# Shaping a nanobody against a Streptomyces acyl carrier protein

The starting design is a 118-residue nanobody set against a largely helical, acid-rich face of an acyl carrier protein from Streptomyces. Every structure and outcome here is computed, and none comes from a binding measurement.

Target sequence: MAASETATLLDEERLRIKELVCGILELNAADVTDDSLFQAELGADSLSLLEVQAVLEQEYNVSLEDLELSDMTNLAALYAAVAGARGPAE

Starting nanobody: QVQLQESGGGLVQAGGSLRLSCAASGTILSTYNNGWYRQAPGKEREFVATILKDGSTYYADSVKGRFTISRDNAKNTVYLQMNSLKPEDTAVYYCAVLVREERLTMYWGQGTQVTVSS

The two are predicted to dock like this:
């Protein structure tokens, strides 16, 4: 059983990311699961996902430049991207 | 109907300042997130700044420390104060509001040209 990406973020960190994303995409958090598709199911467009990327980079002081918009599929993908991008760089 | 009207663009020398305004009608800006985007000739439209409904602000790395987004709720207007302008800031600047009715819709203004000469 592999839980590596979700295991590298604390529950409170995942909750904060969810709150930021829902605030940016104008979503009710109760309607969003970790697997909910941002574009197909939740109506996000590519420019709103660019905004999500910029907000996450600033809030967590990480670089997500290598994250393609096509990889920003759902919250689980964003959790993994933030967890994977964390490091000593400032 | 949501309408956004940008103003304040123009020609400015490098190192100068401009203040862009975006007046909104048909929506109340403070109930949604508001943003500024820009598009230079031959480039993709890029994120510049956003102000969330709770007042939190976020910026693209390329403008951080030089640009400030703000909102005057009484005037239903969002601003972009642009300081220390560089030729690389030359672009059409668009105001946007992200509104959820049945689906998430980004409404755009017509754009205002900013040209920074060296």
């Amino acid at each position: 059983m592999a839980a590596s990406e979700t295991a590298t973020l604390l529950d409170e960190e995942r909750l904060r990311i969810k709150e930021l994303v829902c605030g940016i995409l104008e979503l009710n958090a109760a309607d969003v699961t970790d697997d909910s598709l941002f574009q197909a199911e939740l109506g996000a467009d590519s420019l709103s996902l660019l905004e999500v990327q910029a907000v996450l980079e600033q809030e967590y002081n990480v670089s997500l430049e290598d994250l393609e918009l096509s990889d920003m599929t759902n919250l689980a993908a964003l959790y993994a991207a933030v967890a994977g991008a964390r490091g000593p760089a400032e | 109907q949501v309408q956004l009207q940008e103003s304040g663009g123009g020609l400015v020398q490098a190192g100068g300042s401009l203040r862009l305004s975006c007046a909104a009608s048909g929506t109340i800006l403070s109930t949604y997130n508001n943003g500024w985007y820009r598009q230079a000739p031959g480039k993709e439209r890029e994120f510049v700044a956003t102000i969330l409904k709770d007042g939190s602000t976020y910026y693209a790395d390329s403008v951080k420390g030089r640009f400030t987004i703000s909102r005057d709720n009484a005037k239903n207007t969002v601003y972009l104060q642009m300081n220390s302008l560089k030729p690389e800031d030359t672009a059409v600047y668009y105001c946007a509001v992200l509104v959820r009715e049945e689906r998430l819709t980004m409404y755009w203004g017509q754009g205002t040209q900013v040209t920074v000469s060296s």

Numbering runs sequentially along each chain, without an antibody scheme. The nanobody's Asn33 (CDR1), Lys53 (CDR2) and Arg100 (CDR3) gather around the target's loop residue Glu26. Its framework residues Tyr37, Phe47 and Trp108 lie along the helix carrying target Leu47, Glu51 and Ala54, while its Tyr58 (CDR2) meets target Val55, Gln58 and Glu59.

Each round mutates the parent sequence, meaning the best design so far, and is compared with it. Mutations are always in the nanobody.

## Round 1

Q: Arginine in place of Leu98 and asparagine in place of Arg100, both in CDR3, would impair predicted recognition of the target. True?

A: Not true; recognition is predicted to improve. Leu98 only grazes the target, whereas Arg98 forms a salt bridge with target Glu51, hydrogen bonds to the Ile24 backbone and rests against Glu26. Asn100 keeps a hydrogen bond to the target's Glu26 backbone but loses the one to Leu42. A new positive charge beside an acid is a plausible benefit, though the mutations arrive together. Both enter the parent sequence.

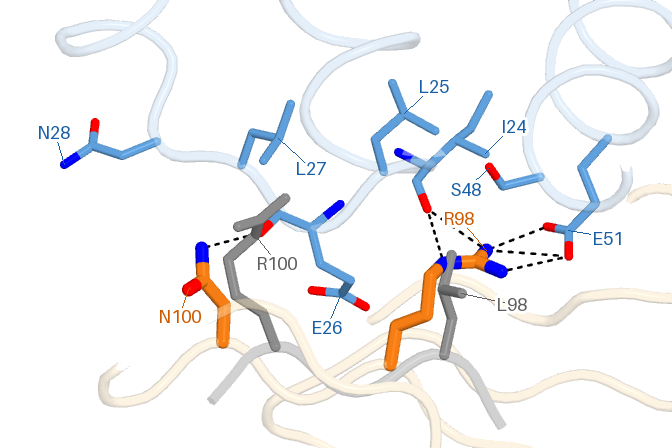
Arginine replaces Leu98 and asparagine replaces Arg100 near target Ile24, Glu26 and Glu51, with old side chains gray, new ones orange and target residues blue. In every panel, a dashed line is a polar contact in that particular model; a bond that most other predictions lack is treated as absent in the text.

## Round 2

Q: Is the predicted effect on affinity of glutamate in place of Tyr59 and serine in place of Leu104 positive, negative or null?

A: Strongly negative. In the parent, Tyr59 (CDR2) hydrogen bonds through its backbone to target Gln58, and Leu104 (CDR3) brushes the loop around target Glu26. The variant cannot be placed reliably, so its contacts are unknown. Extra negative charge may suit this acidic surface poorly, but either mutation could be responsible. Neither is kept.

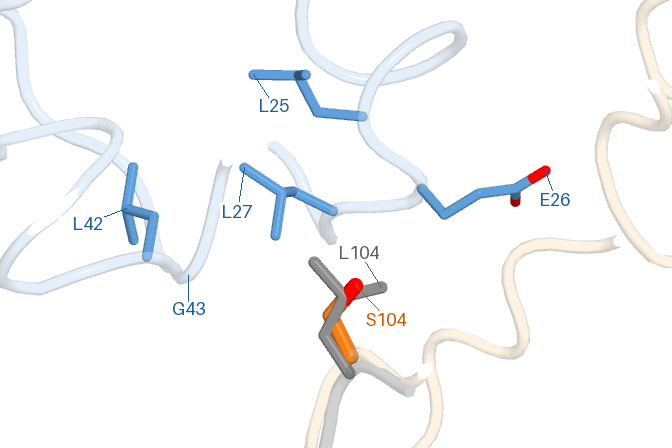
Serine replaces Leu104 near target Leu25, Glu26 and Leu42, with the variant laid onto the parent's pose.

## Round 3

Q: Does predicted binding get worse or better with isoleucine in place of Thr50?

A: Better, most likely. In the parent, this CDR2 threonine hardly reaches target Glu51, while isoleucine sits against it. A larger nonpolar group may fill the space beside the glutamate's carbon stem. Nearby, the nanobody's Phe47 gains contact with target Leu50, and Arg98 exchanges its bond to the Ile24 backbone for a salt bridge with target Asp45. Ile50 joins the parent sequence.

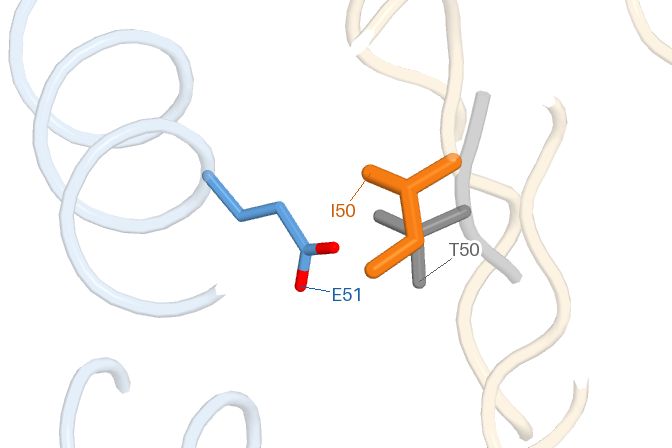
Isoleucine replaces Thr50 beside target Glu51.

## Round 4

Q: Does asparagine in place of Arg98 make this a better or a worse binder in the model?

A: A far worse predicted binder. The parent's Arg98 bridges target Asp45 and Glu51 and leans on Ser48. With asparagine, no dependable arrangement of the complex emerges. A short, neutral amide presumably lacks the reach and charge to serve those acids. Arg98 stays.

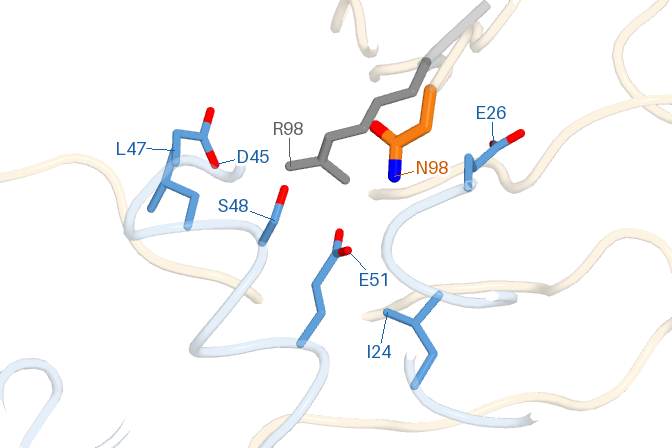
Asparagine replaces Arg98 near target Asp45, Ser48 and Glu51.

## Round 5

Q: Do phenylalanine in place of Tyr58 and lysine in place of Arg98 give better predicted affinity than the parent sequence has?

A: No, poorer predicted affinity. Phe58 still touches target Val55 but loses Gln58 and Glu59, including the hydrogen bond to the latter. Lys98 keeps the salt bridge to target Glu51 and hydrogen bonds to Ser48, yet misses Asp45. Both the tyrosine hydroxyl and arginine's broad charged tip may matter, and this pair cannot separate them. The parent is unchanged.

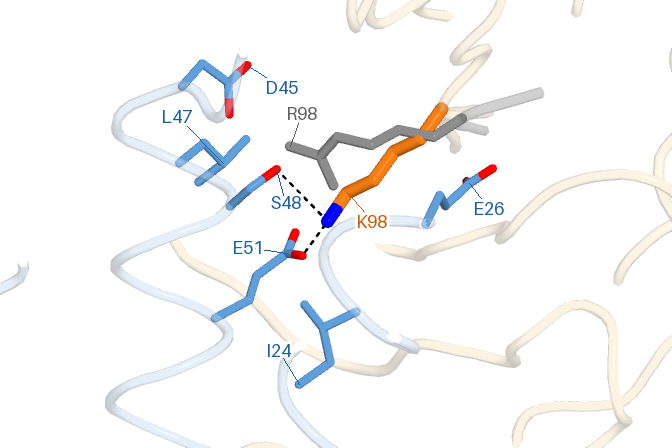
Lysine replaces Arg98 among target Glu26, Asp45, Ser48 and Glu51.

## Round 6

Q: Would glycine in place of Glu101 make the binder better?

A: Probably not; predicted binding looks unchanged. Neither residue holds a lasting contact with the target from this CDR3 position. Removing an acid might seem helpful against an acidic partner, but this one is apparently too remote to matter. Glu101 remains.

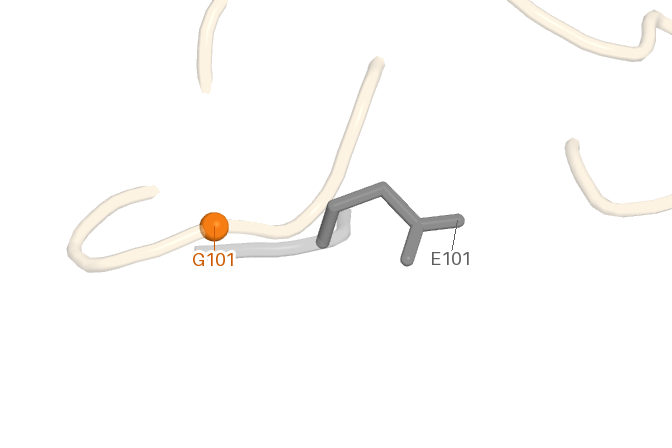
Glycine replaces Glu101, with no target residue close enough to draw.

## Round 7

Q: Arginine in place of Asn100 and isoleucine in place of Leu104 would impair predicted recognition. True?

A: Not true; predicted recognition stays steady. Asn100 hydrogen bonds to the backbone of target Glu26, whereas this arginine only skims that residue. Ile104 lies against Glu26 as leucine does. The arginine finds little to hold here, though opposing effects could also be cancelling. Neither mutation is carried forward.

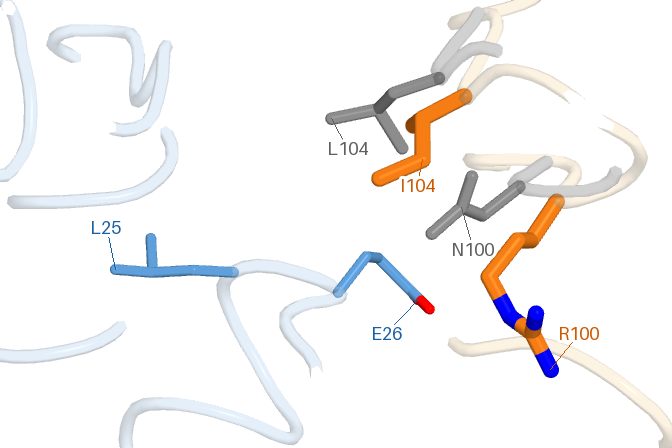
Arginine replaces Asn100 and isoleucine replaces Leu104 near target Leu25 and Glu26.

## Round 8

Q: Is the predicted effect of threonine in place of Arg98 on affinity positive, negative or null?

A: Negative, by a wide margin. Thr98 rests against target Glu26, but the salt bridges to Asp45 and Glu51 disappear, along with the Ser48 contact. As with asparagine, a small polar group seems unable to stand in for a long cation. The parent keeps arginine.

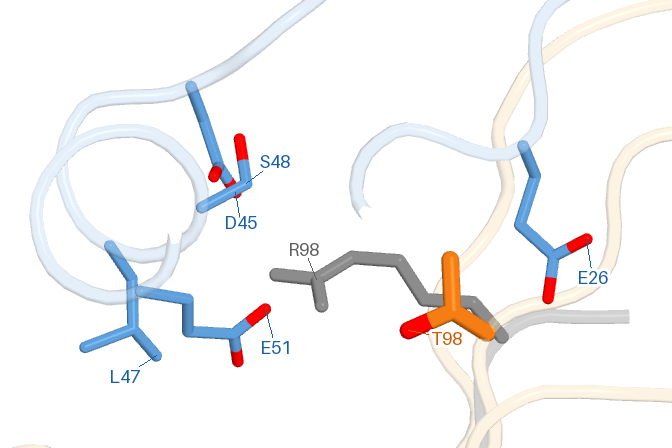
Threonine replaces Arg98 near target Glu26, Asp45 and Glu51.

## Round 9

Q: Does predicted binding get worse or better with alanine in place of Thr57 and threonine in place of Asn100?

A: Worse, most likely. Position 57 in CDR2 stays at the fringe of target Gln58 with either residue. Thr100 touches target Glu26 and hydrogen bonds to its side chain instead of its backbone, while the nanobody's Leu104 slips off Glu26. The backbone bond may be the more useful one, but alanine could share the blame. Both mutations are dropped.

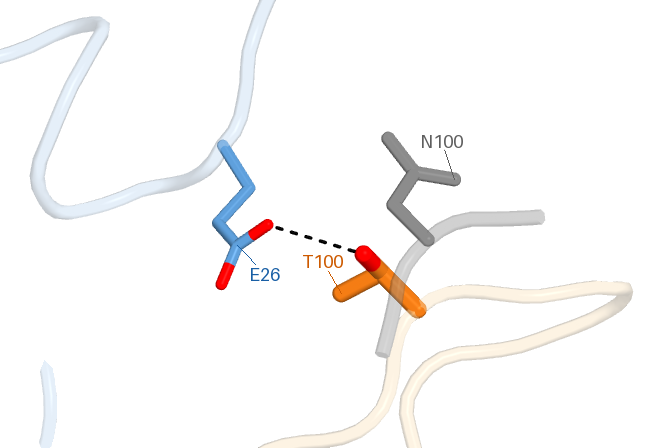
Threonine replaces Asn100 beside target Glu26.

## Round 10

Q: Does lysine in place of Tyr58 make this a better or a worse binder in the model?

A: A much worse predicted binder. Tyr58 lies across target Val55, Gln58 and Glu59 and hydrogen bonds to Glu59; the lysine variant has no trustworthy modelled position. Although lysine could in principle pair with Glu59, a flexible chain probably cannot replace the ring's broad contact with the helix. Tyr58 stays.

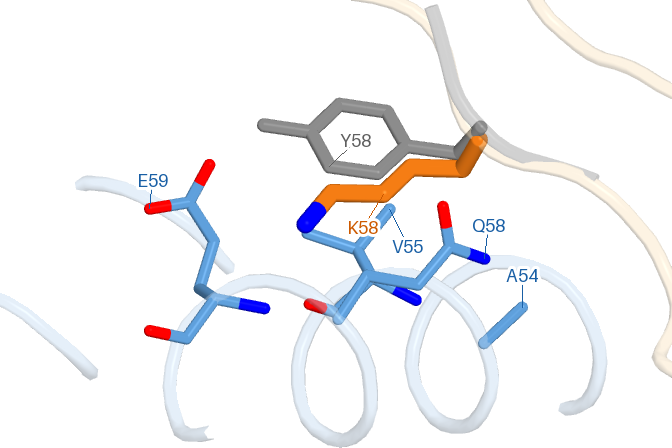
Lysine replaces Tyr58 near target Val55, Gln58 and Glu59, with the variant laid onto the parent's pose.

## Round 11

Q: Does histidine in place of Arg98 give better predicted affinity than the parent sequence has?

A: No, predicted affinity falls. His98 touches target Glu26 and hydrogen bonds to Glu51, but forms no salt bridge. The nanobody's Asn33 also loses its hydrogen bond to Glu26. Keeping a link to Glu51 may explain why this mostly neutral ring costs less than threonine does. Arg98 is retained.

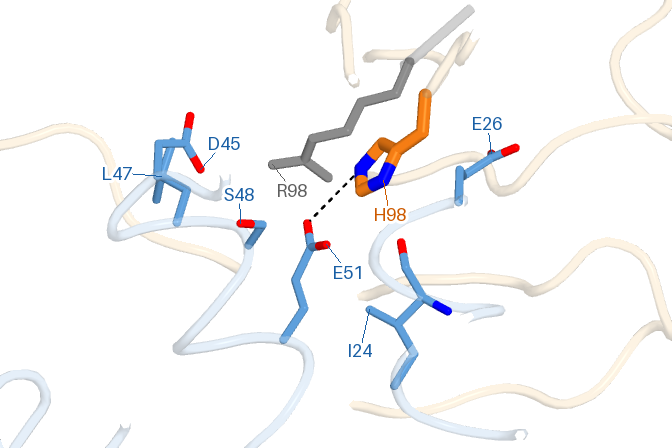
Histidine replaces Arg98 near target Glu26, Asp45 and Glu51.

## Round 12

Q: Would threonine in place of Leu104 make the binder better?

A: Probably not; the prediction is about the same. Thr104 gives up leucine's contact with target Glu26, and the nanobody's Lys53 and Asn33 lose their polar links to it. Meanwhile, its Arg98 and Asn100 settle against Glu26, and its Leu52 meets target Ile24. These gains may offset the losses. The parent keeps leucine.

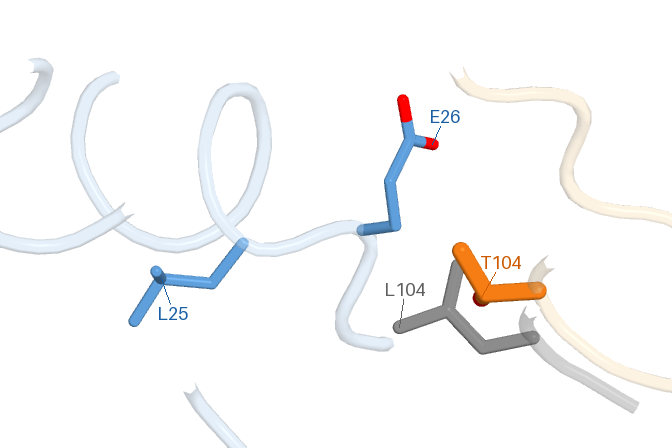
Threonine replaces Leu104 near target Leu25 and Glu26.

## Round 13

Q: Valine in place of Ile50 and phenylalanine in place of Tyr59 would impair predicted recognition. True?

A: Not true; predicted recognition holds level. The shorter Val50 makes only glancing contact with target Glu51, at no evident cost in this pair. Phe59 preserves the hydrogen bond to target Gln58, which comes from the nanobody's backbone and needs no hydroxyl. Neither mutation is adopted.

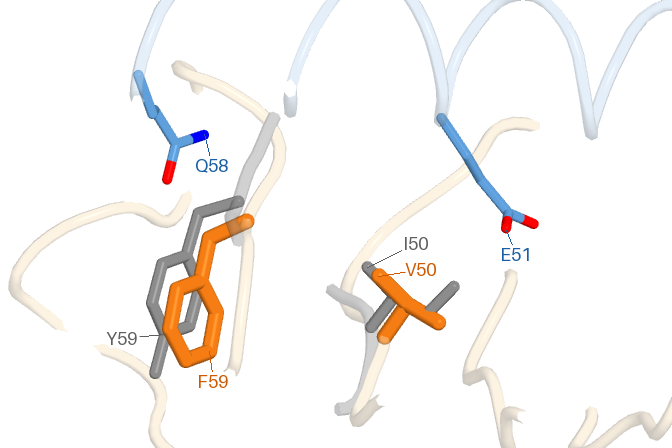
Valine replaces Ile50 and phenylalanine replaces Tyr59, with target Glu51 and Gln58 drawn.

## Round 14

Q: Is the predicted effect on affinity of asparagine in place of both Tyr32 and Ile50 positive, negative or null?

A: Negative. In CDR1, Asn32 loses tyrosine's faint contact with target Glu26. Asn50 touches target Glu51 and adds a hydrogen bond, but the nanobody's Tyr37 stops packing against Glu51, and Arg98 leaves Asp45 and Ser48 for the stretch from Ile24 to Glu26. A polar group at 50 may unsettle its neighbours, though its effect is not isolated. The parent stands.

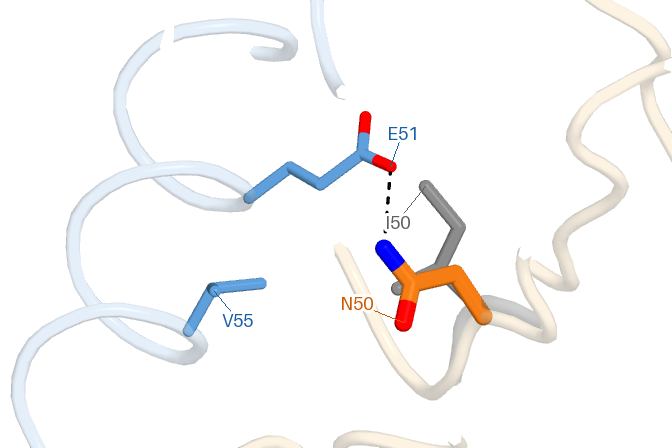
Asparagine replaces Ile50 near target Glu51 and Val55.

## Round 15

Q: Does predicted binding get worse or better with arginine alone in place of Asn100?

A: Better, most likely. Asparagine bonds only to the backbone of target Glu26. Arginine hydrogen bonds to the backbones of Leu25, Glu26 and Leu42 and lies along Glu26 and Leu27, while the nanobody's Leu104 gains contact with Leu25. Its length and hydrogen-bond donors seem well matched to these loops.

Round 7 has the same arginine without these contacts, which suggests that Ile104 interferes there. Arg100 returns to the parent sequence.

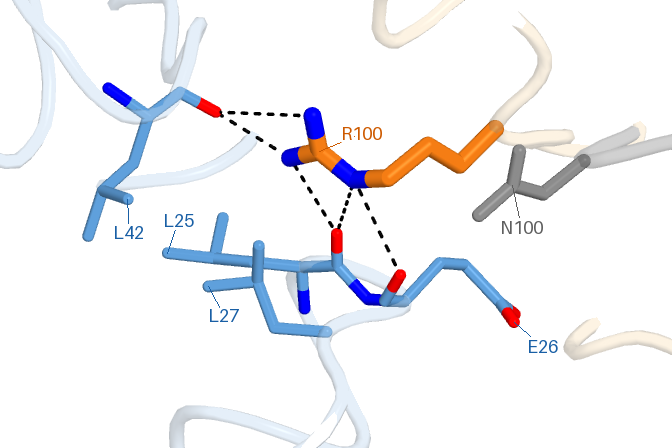
Arginine replaces Asn100 among target Leu25, Glu26, Leu27 and Leu42.

## Round 16

Q: Do leucine in place of Ile50 and asparagine in place of Arg100 make this a better or a worse binder in the model?

A: A far worse predicted binder. Asn100 retains only the bond to the target's Glu26 backbone, and the nanobody's Leu104 loses Leu25. Leu50 meets target Glu51 as isoleucine does. Undoing round 15 probably accounts for part of the drop; any added cost from leucine is not apparent in its contacts. Both are discarded.

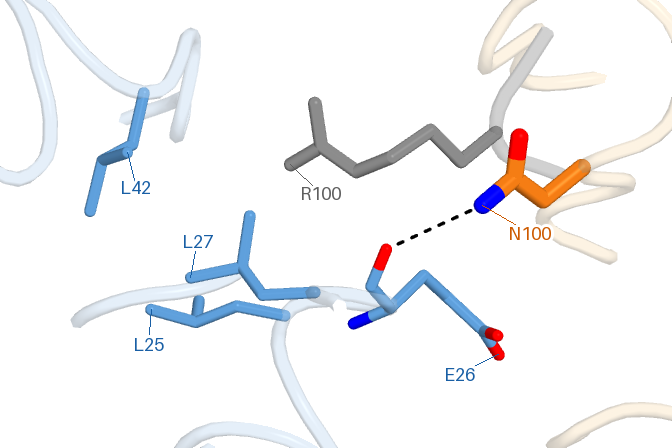
Asparagine replaces Arg100 near target Leu25, Glu26, Leu27 and Leu42.

## Round 17

Q: Does histidine in place of Arg100 give better predicted affinity than the parent sequence has?

A: No, much poorer predicted affinity. His100 still touches target Glu26 and bonds to its backbone, but loses Leu25, Leu27 and Leu42. The nanobody's Leu104 again parts from Leu25. The ring appears too short to span the loops. Arg100 stays.

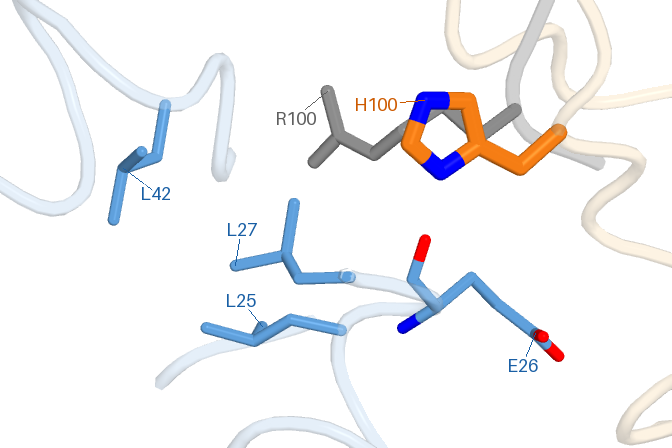
Histidine replaces Arg100 near target Leu25, Glu26, Leu27 and Leu42.

## The resulting design

The best design comes from round 15. It has a confidently modelled interface and is predicted to bind far better than the start, from which it differs only by isoleucine in place of Thr50 and arginine in place of Leu98.

Final nanobody: QVQLQESGGGLVQAGGSLRLSCAASGTILSTYNNGWYRQAPGKEREFVAIILKDGSTYYADSVKGRFTISRDNAKNTVYLQMNSLKPEDTAVYYCAVRVREERLTMYWGQGTQVTVSS

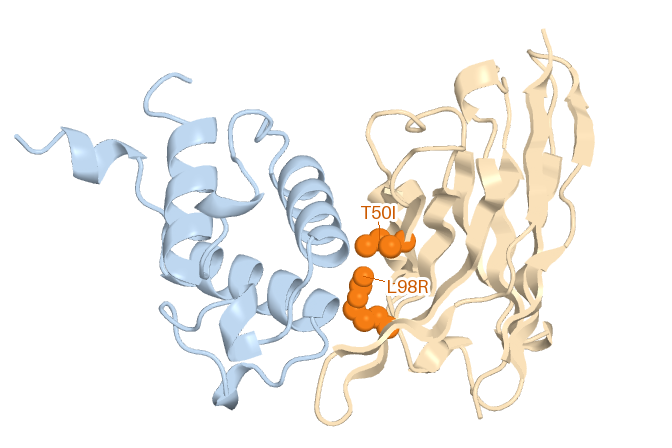
The final complex shows the target in pale blue, the nanobody in pale orange and side chains that differ from the start as orange spheres.

## What this target wants

The predictions favor arginine at two CDR3 positions. Arg98 pairs with target Glu51, and in some models Asp45. Arg100 grips the backbone of target Leu25, Glu26 and Leu42, apparently best with leucine at nanobody position 104. Shorter, neutral replacements fare worse at both sites.

Along the target's helix, they favor tyrosine at nanobody position 58 and a branched nonpolar residue at 50, with isoleucine best supported and valine tolerated in the one pair tried. The nanobody's Tyr37, Phe47 and Trp108 line the same helix, and its Lys53 pairs with target Glu26, though none is tested by mutation.

The predictions argue against giving up either arginine, trading the ring at 58 for lysine, or combining glutamate at 59 with serine at 104. Even on this acidic target, positive charge seems to help only where the side chain also fits.